Client: The target is iron-regulated protein A (IrpA) from Synechococcus elongatus: LITNQTIQGFVDQVVVPSYVSVAAGATQLEQALQTYQQAPTAANLEAARQAWRVARDRWEQTECFAFGPADSEGFDGAMDTWPIDRQGLKTAAAQPVEQREDSRKGFHAIEELLFAATEPTLSDRQHLVILATDLTKQAQGLVTRWQQASDQPAYRSVLLSAGSTDSAYPTLNAAGTEIVQGLVDSLSEVASEKIGGPLETQEPDRFESFVSRNTLSDLRNNWTGAWNVYRGQRSDGVAAGSLQQRLQQQHPVIAQQLDQQFATARQALWAIPEPIETNLASPRGKVAVLTAQTAIAAVSDTLERQVLPLVQ

The starting binder is this nanobody: EVQLVESGGGLVQPGGSLRLSCAASGFTFDWYAMGWFRQAPGQEREFVALISRSGGSKDYSDSAKGRFTISRDNAKNTVYLQMNSLKPEDTGVYFCAAFRGHYYYPWPAAYDYWGQGTQVTVSS

The predicted pose of the binder on its target:
């Protein structure tokens, strides 16, 4: 099922461009926050808030491949730890960011200072620049870890050498397992925790991006990231050698089922009324959220029960 | 069959230290984030420390910060909690738990598998 072309497309057409896009978004957010600090107008605040949403969109499309350096070298923790330590964040402004716990930095620390009040204070504006500078450093570091060798090989090289004696992936199927497991885990987590947690508790602040009202965008971007991995590219169409194309060729019934399940999940996610945080309480909102939860779980289940065995 | 087996609990004086271990079997340990939770009598389970599946990210409750350290050894399928400067309020049953996914969560309801717990008692 998995070929060298499959792995190369995954890395070069999806993963690396996605992390480059995140780093560009983090840089734009940093610049927007610097501008807001220098000239704290309503227009500059809105531009900074929009820059956060753009960077967040790009980051959320990377969730299903947050294995390797994103995890083991602490990039994901530094960038995306949630819940944050709200009290500690208020007192952390004097603490060097590189010495902080992950719960006092990253996207959600920025989100708290940028969105929780109608207007950030002078101290908040200074703190936001520090946080965004660190976010940019982390995002750029993750790109570097995938593209460049240092005391460890570039992670691109680790994946592209799958099946050789020099790779952490002793077979093509070992690399395929990581790719498919990433899809399963991301989509399962969306269904069970990102949607399921708030739905079960009926507590809107159990939504990850409750403070900015950005959770529905996060979920839609999680779907988009998984879809891009499945298709082997970020643009429309089906990439040659992609998981989707390989399944269409070798297991057409499974491929047809997955294609339909992805489409049904997309339709259900985009049908949820915005913002998800306030519409969950209504009967119509609950039905829409439950429908999306079920549809996303179905994608994850098919990947786990029917596709994962083909790469193991 | 999935099993999580905690060990290393016991009676210790205030200011003392304990090291808890949780041995896992029956699942692919490397795919799971792990957590330590504790429960005092009459209380709900609360998170103590959380660790990502590779060990690259960690989180601690306010009461554990600076005193406790979570770690894991994926080659041995084991997660650890080093507890230093123990206080009487640390007394309770300590559970390890496993969540299949990239993120960890501080809520017990998120976790798929649970150990039976090990008793920690801090008293003079």
């Amino acid at each position: 099922l998995i070929t060298n072309q499959t792995i190369q497309g995954f890395v070069d057409q999806v993963v690396v461009p996605s992390y480059v896009s995140v780093a560009a978004g983090a840089t734009q957010l940093e610049q927007a926050l610097q501008t807001y600090q220098q000239a704290p107008t309503a227009a500059n605040l809105e531009a900074a808030r929009q820059a956060w949403r753009v960077a967040r969109d790009r980051w959320e499309q990377t969730e299903c491949f947050a294995f390797g350096p994103a995890d083991s070298e602490g990039f994901d923790g530094a960038m995306d730890t949630w819940p944050i330590d709200r009290q500690g964040l208020k007192t952390a402004a004097a603490q060097p960011v590189e010495q902080r716990e992950d719960s006092r930095k990253g996207f959600h620390a920025i989100e708290e200072l940028l969105f929780a009040a109608t207007e950030p204070t002078l101290s908040d504006r200074q703190h936001l620049v520090i946080l965004a500078t660190d976010l940019t450093k982390q995002a750029q570091g993750l790109v570097t870890r995938w593209q460049q060798a240092s005391d460890q090989p570039a992670y691109r090289s680790v994946l592209l050498s799958a099946g050789s004696t020099d790779s952490a992936y002793p077979t093509l199927n070992a690399a395929g397992t990581e790719i498919v497991q990433g899809l399963v885990d991301s989509l399962s987590e969306v269904a069970s925790e990102k949607i399921g947690g708030p739905l079960e508790t009926q507590e809107p602040d159990r939504f990850e991006s409750f403070v900015s009202r950005n959770t529905l965008s996060d979920l839609r971007n999680n779907w988009t990231g998984a879809w891009n991995v499945y298709r082997g590219q970020r643009s429309d169409g089906v990439a040659a050698g992609s998981l989707q194309q390989r399944l269409q060729q070798q297991h057409p019934v499974i491929a047809q089922q997955l294609d339909q399940q992805f489409a049904t999940a997309r339709q259900a996610l985009w049908a949820i009324p915005e913002p998800i945080e306030t519409n969950l309480a209504s009967p119509r909102g609950k039905v829409a959220v439950l429908t999306a939860q079920t549809a996303i779980a179905a994608v994850s289940d098919t990947l786990e029960r029917q596709v994962l065995p083909l790469v193991q | 069959e999935v099993q999580l087996v905690e060990s290393g609990g016991g009676l210790v004086q205030p200011g003392g230290s304990l090291r808890l271990s949780c041995a896992a079997s029956g699942f692919t340990f490397d795919w799971y984030a792990m957590g330590w939770f504790r429960q005092a009598p009459g209380q709900e389970r609360e998170f103590v420390a959380l660790i990502s599946r590779s060990g690259g990210s960690k989180d601690y409750s306010d009461s554990a910060k600076g005193r406790f350290t979570i770690s894991r050894d994926n080659a041995k399928n084991t997660v650890y909690l080093q507890m230093n400067s123990l206080k009487p309020e640390d007394t309770g049953v300590y559970f390890c738990a496993a969540f299949r996914g990239h993120y960890y969560y501080p809520w017990p309801a998120a976790y798929d598998y649970w150990g039976q717990g090990t008793q920690v008692t801090v008293s003079s």

What is the site like?

Consultant: It is largely helical and very acidic. Numbering sequentially along each chain, without an antibody scheme, binder Arg53 forms salt bridges with target Glu178 and Asp185, and binder Arg100 with target Asp185 and Glu304. The binder's Tyr105, Pro106 and Trp107 cover a patch around target Trp82 and Pro83. All structures and outcomes here are computed, not measured.

Client: Does the Tyr103Glu variant lose predicted affinity for the target?

Consultant: No, predicted affinity is about the same, and the starting design remains the baseline. Tyr103, in the binder's CDR3 loop, only grazes target Asp76 and Asp80. Glutamate rests against target Glu189, close to its negative charge and those of Glu63, Asp76 and Asp80. A new hydrogen bond from binder His102 to target Glu63 may help offset the repulsion.

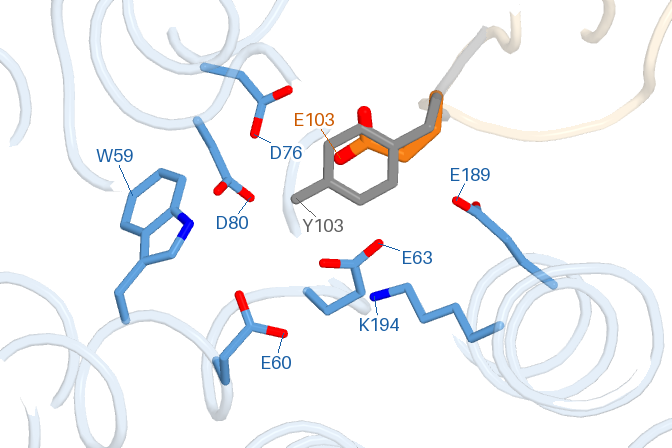
Tyr103Glu near target Glu63, Asp76, Asp80 and Glu189, with the old side chain gray, the new one orange and target residues blue. Each close-up shows one of several predicted models, with close polar atoms joined by dashes; a bond that most other predictions lack is treated as absent in the text.

Client: What consequence does Asp59Thr have for binding?

Consultant: Binding is predicted to weaken, so the mutation is dropped. Asp59, in the binder's CDR2, only brushes target Ser103, and the variant cannot be placed reliably. The contacts do not explain the loss.

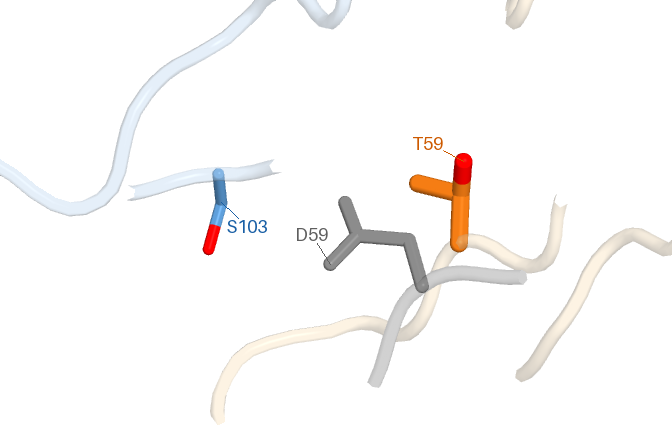
Asp59Thr beside target Ser103.

Client: Does Tyr103Lys weaken or strengthen the binder's grip?

Consultant: It greatly strengthens the predicted grip and becomes the baseline. Where tyrosine made little contact, lysine forms a salt bridge with target Asp80, though it also approaches target Lys194. Binder Ser57 switches its hydrogen bond from target Gly77 to Asp102. Since glutamate brings no gain here, positive charge probably suits this acidic patch.

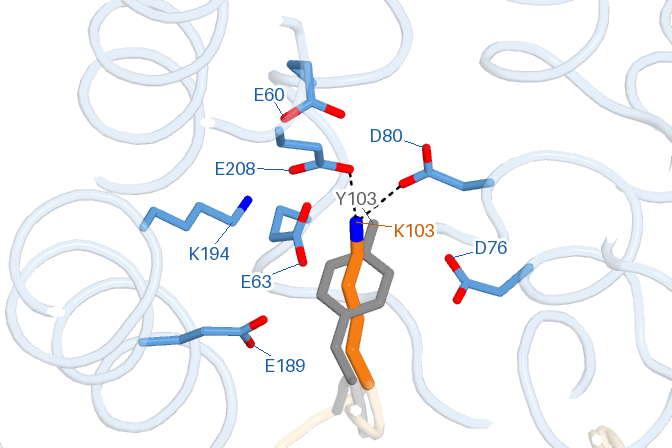
Tyr103Lys among target Glu63, Asp76, Asp80, Glu189 and Lys194.

Client: Is the Arg100Trp variant expected to lose affinity?

Consultant: Yes, predicted affinity falls sharply, so arginine stays. Tryptophan cannot replace this CDR3 residue's salt bridges to target Asp185 and Glu304, which is a plausible cause. The variant's modelled position is too uncertain to say what the ring touches.

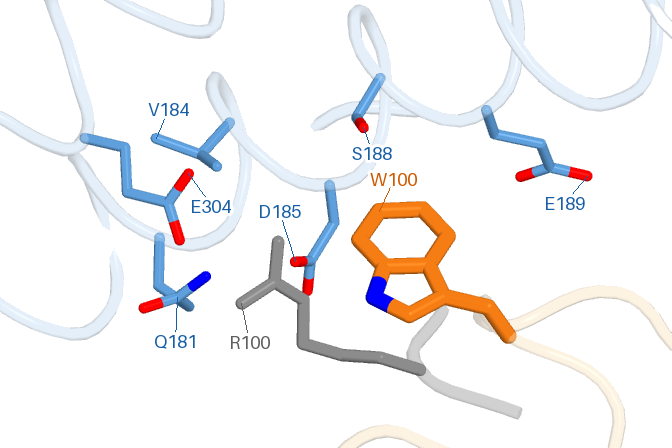
Arg100Trp near target Gln181, Asp185 and Glu304.

Client: What does Phe99Met do to binding?

Consultant: Computed binding is essentially unchanged, and the baseline stands. Binder Phe99 lies against target Glu193, whereas methionine finds no lasting partner. Nearby, binder Arg100 loses its bridge to target Glu304 but gains contact with Gln181. The phenyl ring appears dispensable.

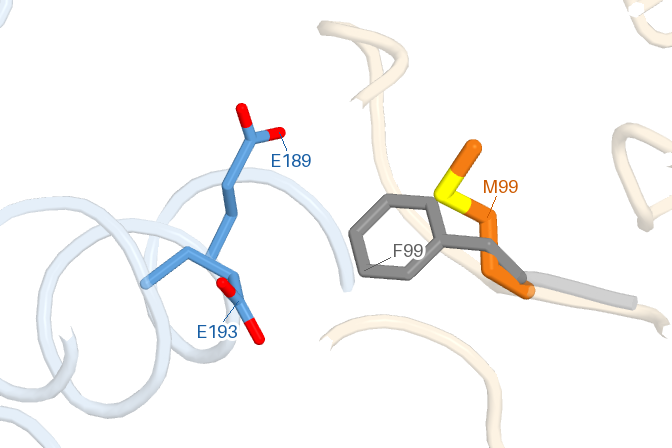
Phe99Met beside target Glu189 and Glu193.

Client: Would Arg100Asn loosen or tighten the grip?

Consultant: It loosens the modelled grip and is not kept. Asparagine offers a hydrogen bond to target Asp185 in place of the salt bridges to Asp185 and Glu304. Binder Arg53 also loses its bridge to target Glu178. Both neutral replacements fare worse, suggesting that arginine's charge and reach matter.

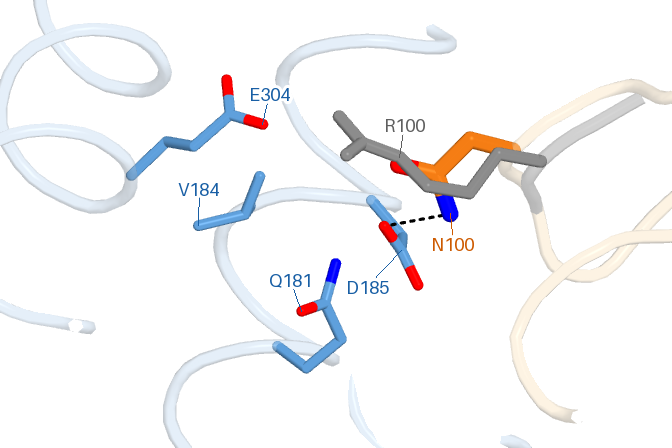
Arg100Asn near target Gln181, Val184, Asp185 and Glu304.

Client: Does Phe99Arg cost any predicted affinity?

Consultant: No, predicted affinity rises, and the mutation joins Tyr103Lys in the baseline. Phenylalanine's packing against target Glu193 gives way to only glancing contact with Glu189, Ser192 and Glu193, so direct contacts do not explain the gain. Longer-range attraction to these glutamates could, and would fit the lack of benefit from neutral methionine.

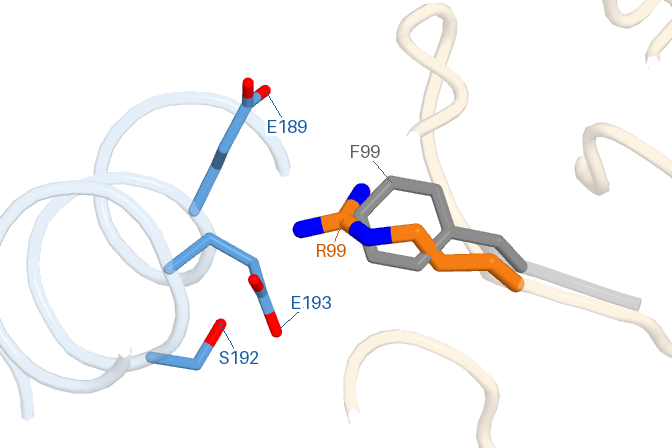
Phe99Arg near target Glu189, Ser192 and Glu193.

Client: How does Ser54Val affect binding?

Consultant: Predicted binding hardly changes, so serine stays. Ser54, in the binder's CDR2, hydrogen-bonds to target Asp71 and the backbone of Ser72. Valine loses the side-chain bonds but keeps the backbone bond to Asp71 and nestles against both residues. New backbone bonds from binder Arg53 and Gly56 to target Asp71 may compensate.

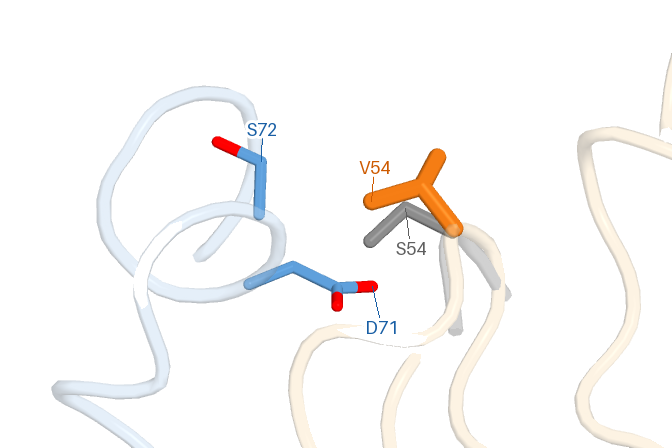
Ser54Val beside target Asp71 and Ser72.

Client: Does His102Arg weaken or strengthen the grip?

Consultant: It weakens the predicted grip, so the baseline holds. His102, in the binder's CDR3, hydrogen-bonds to target Glu63 and leans on Ala66. Arginine keeps the Ala66 contact, bonds to both residues' backbones and forms salt bridges with target Glu63 and Asp76. Those contacts look favorable and do not account for the result. Perhaps stripping water from the charged group costs more than they repay.

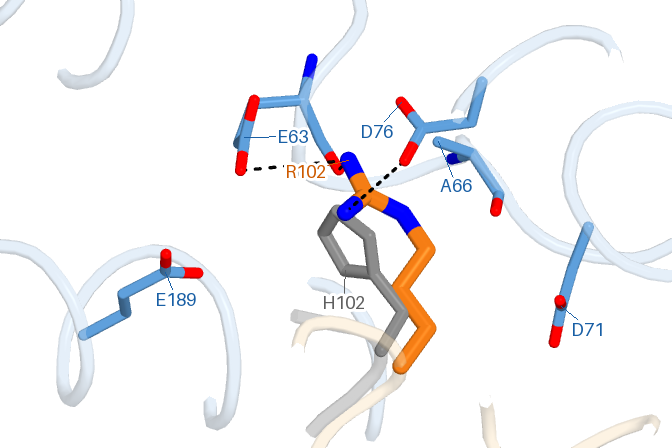
His102Arg near target Glu63, Ala66 and Asp76.

Client: Does the Ala110Thr variant lose modelled affinity?

Consultant: No, modelled affinity is preserved, and alanine stays. Binder Ala110 scarcely reaches target Glu193, while threonine sits against it. Binder Arg99 also gains salt bridges with target Glu189 and Glu193, yet the added contacts bring no clear benefit.

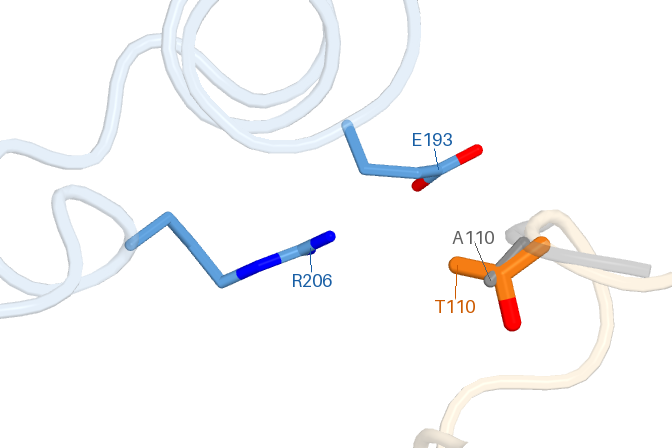
Ala110Thr near target Glu193 and Arg206.

Client: What is the consequence of Ala110Ser?

Consultant: Essentially none for predicted binding, so the baseline is unchanged. Serine turns alanine's marginal contact with target Glu193 into a hydrogen bond, and binder His102 gains one to target Asp76. Such bonds may merely replace bonds to water.

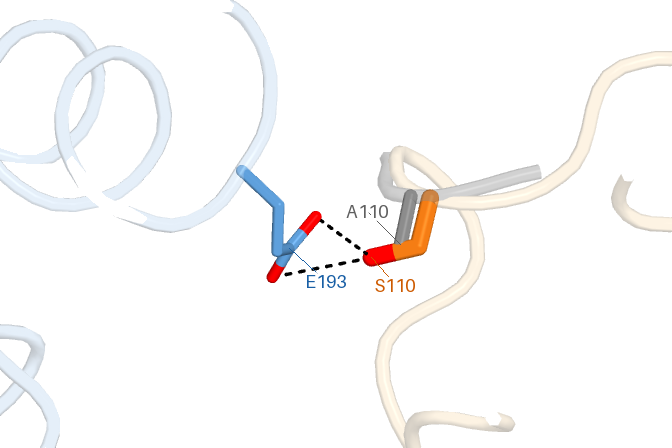
Ala110Ser beside target Glu193.

Client: Is the grip weaker or stronger with His102Phe?

Consultant: It is predicted to be stronger, and the mutation enters the baseline. Phenylalanine gives up histidine's hydrogen bond to target Glu63, but extends the packing from target Ala66 to Cys64, Phe67 and Gly182. Together with the arginine result, this suggests a nonpolar niche within the acidic surface, better filled by a hydrophobic ring than by a charge.

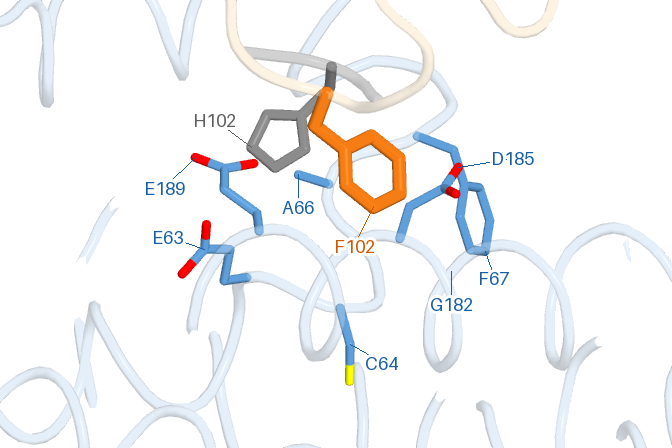
His102Phe among target Glu63, Cys64, Ala66, Phe67 and Gly182.

Client: Is Trp107Lys predicted to cost affinity?

Consultant: Yes, the predicted loss is large, and tryptophan stays. Binder Trp107 lies across target Trp82, Pro83 and Arg206 and hydrogen-bonds to Glu193. Lysine forfeits these contacts and puts a positive charge near that of Arg206. Binder Tyr105 also loses contact with target Trp82, and binder Lys65 its bridge to target Asp85. Lost packing and repulsion probably both contribute.

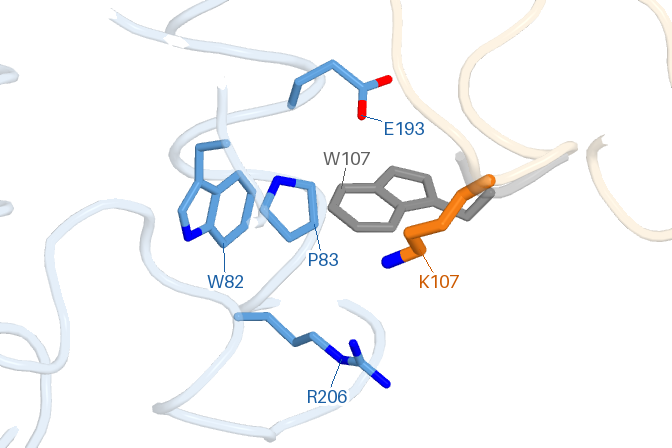
Trp107Lys near target Trp82, Pro83, Glu193 and Arg206.

Client: What effect does Pro106Val have on binding?

Consultant: Computed binding stays about level, so proline is retained. Valine meets target Pro83 as proline does. Binder Trp107 loses its contact with that residue, while binder Phe102 gains one with target Glu63. Either compact nonpolar side chain seems adequate.

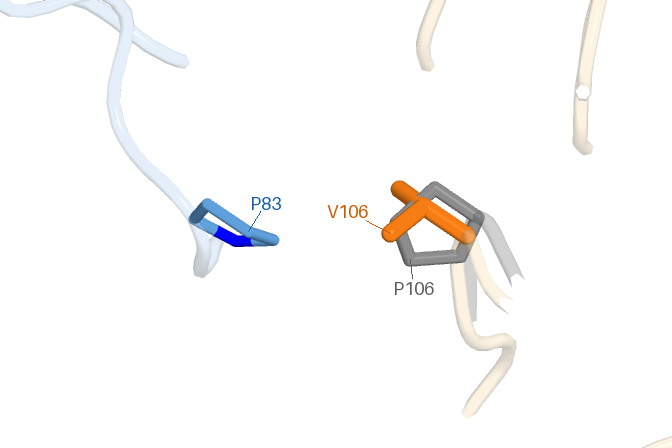
Pro106Val beside target Pro83.

Client: Which design is best overall?

Consultant: The variant carrying Phe99Arg, His102Phe and Tyr103Lys, all in CDR3. It is predicted to bind far better than the starting design. In its confidently modelled interface, binder Arg99 forms a salt bridge with target Glu189, and binder Lys103 with target Asp76 and Asp80. Its sequence is: EVQLVESGGGLVQPGGSLRLSCAASGFTFDWYAMGWFRQAPGQEREFVALISRSGGSKDYSDSAKGRFTISRDNAKNTVYLQMNSLKPEDTGVYFCAARRGFKYYPWPAAYDYWGQGTQVTVSS

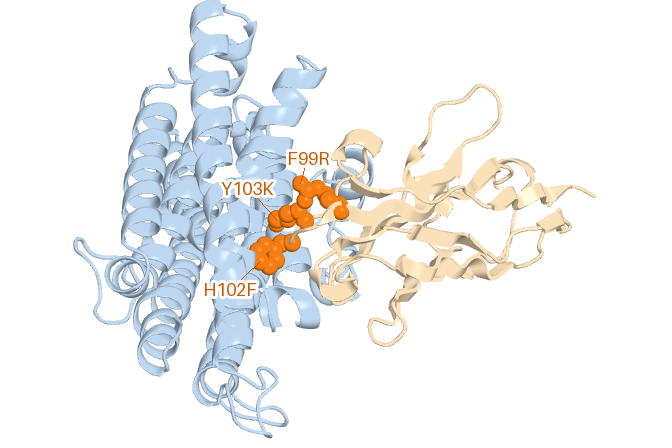
The whole final complex, with the target pale blue, the binder pale orange and the side chains from Phe99Arg, His102Phe and Tyr103Lys as orange spheres.

Client: What does this target want from a binder?

Consultant: The predictions favor long, positive side chains facing its acidic patches: binder Lys103 by target Asp76 and Asp80, binder Arg100 by target Asp185 and Glu304, and binder Arg99 by target Glu189. They also favor aromatic rings where packing is available: binder Phe102 against target Ala66 and Phe67, and binder Trp107 against target Trp82, Pro83 and Arg206.

Binder positions 54, 106 and 110 tolerate the small replacements tried, without clear gain. The predictions argue against neutralizing binder Arg100, exchanging binder Asp59 for threonine, or putting positive charge at binder positions 102 and 107. Even on this acidic target, charge appears to help only where the local surface suits it.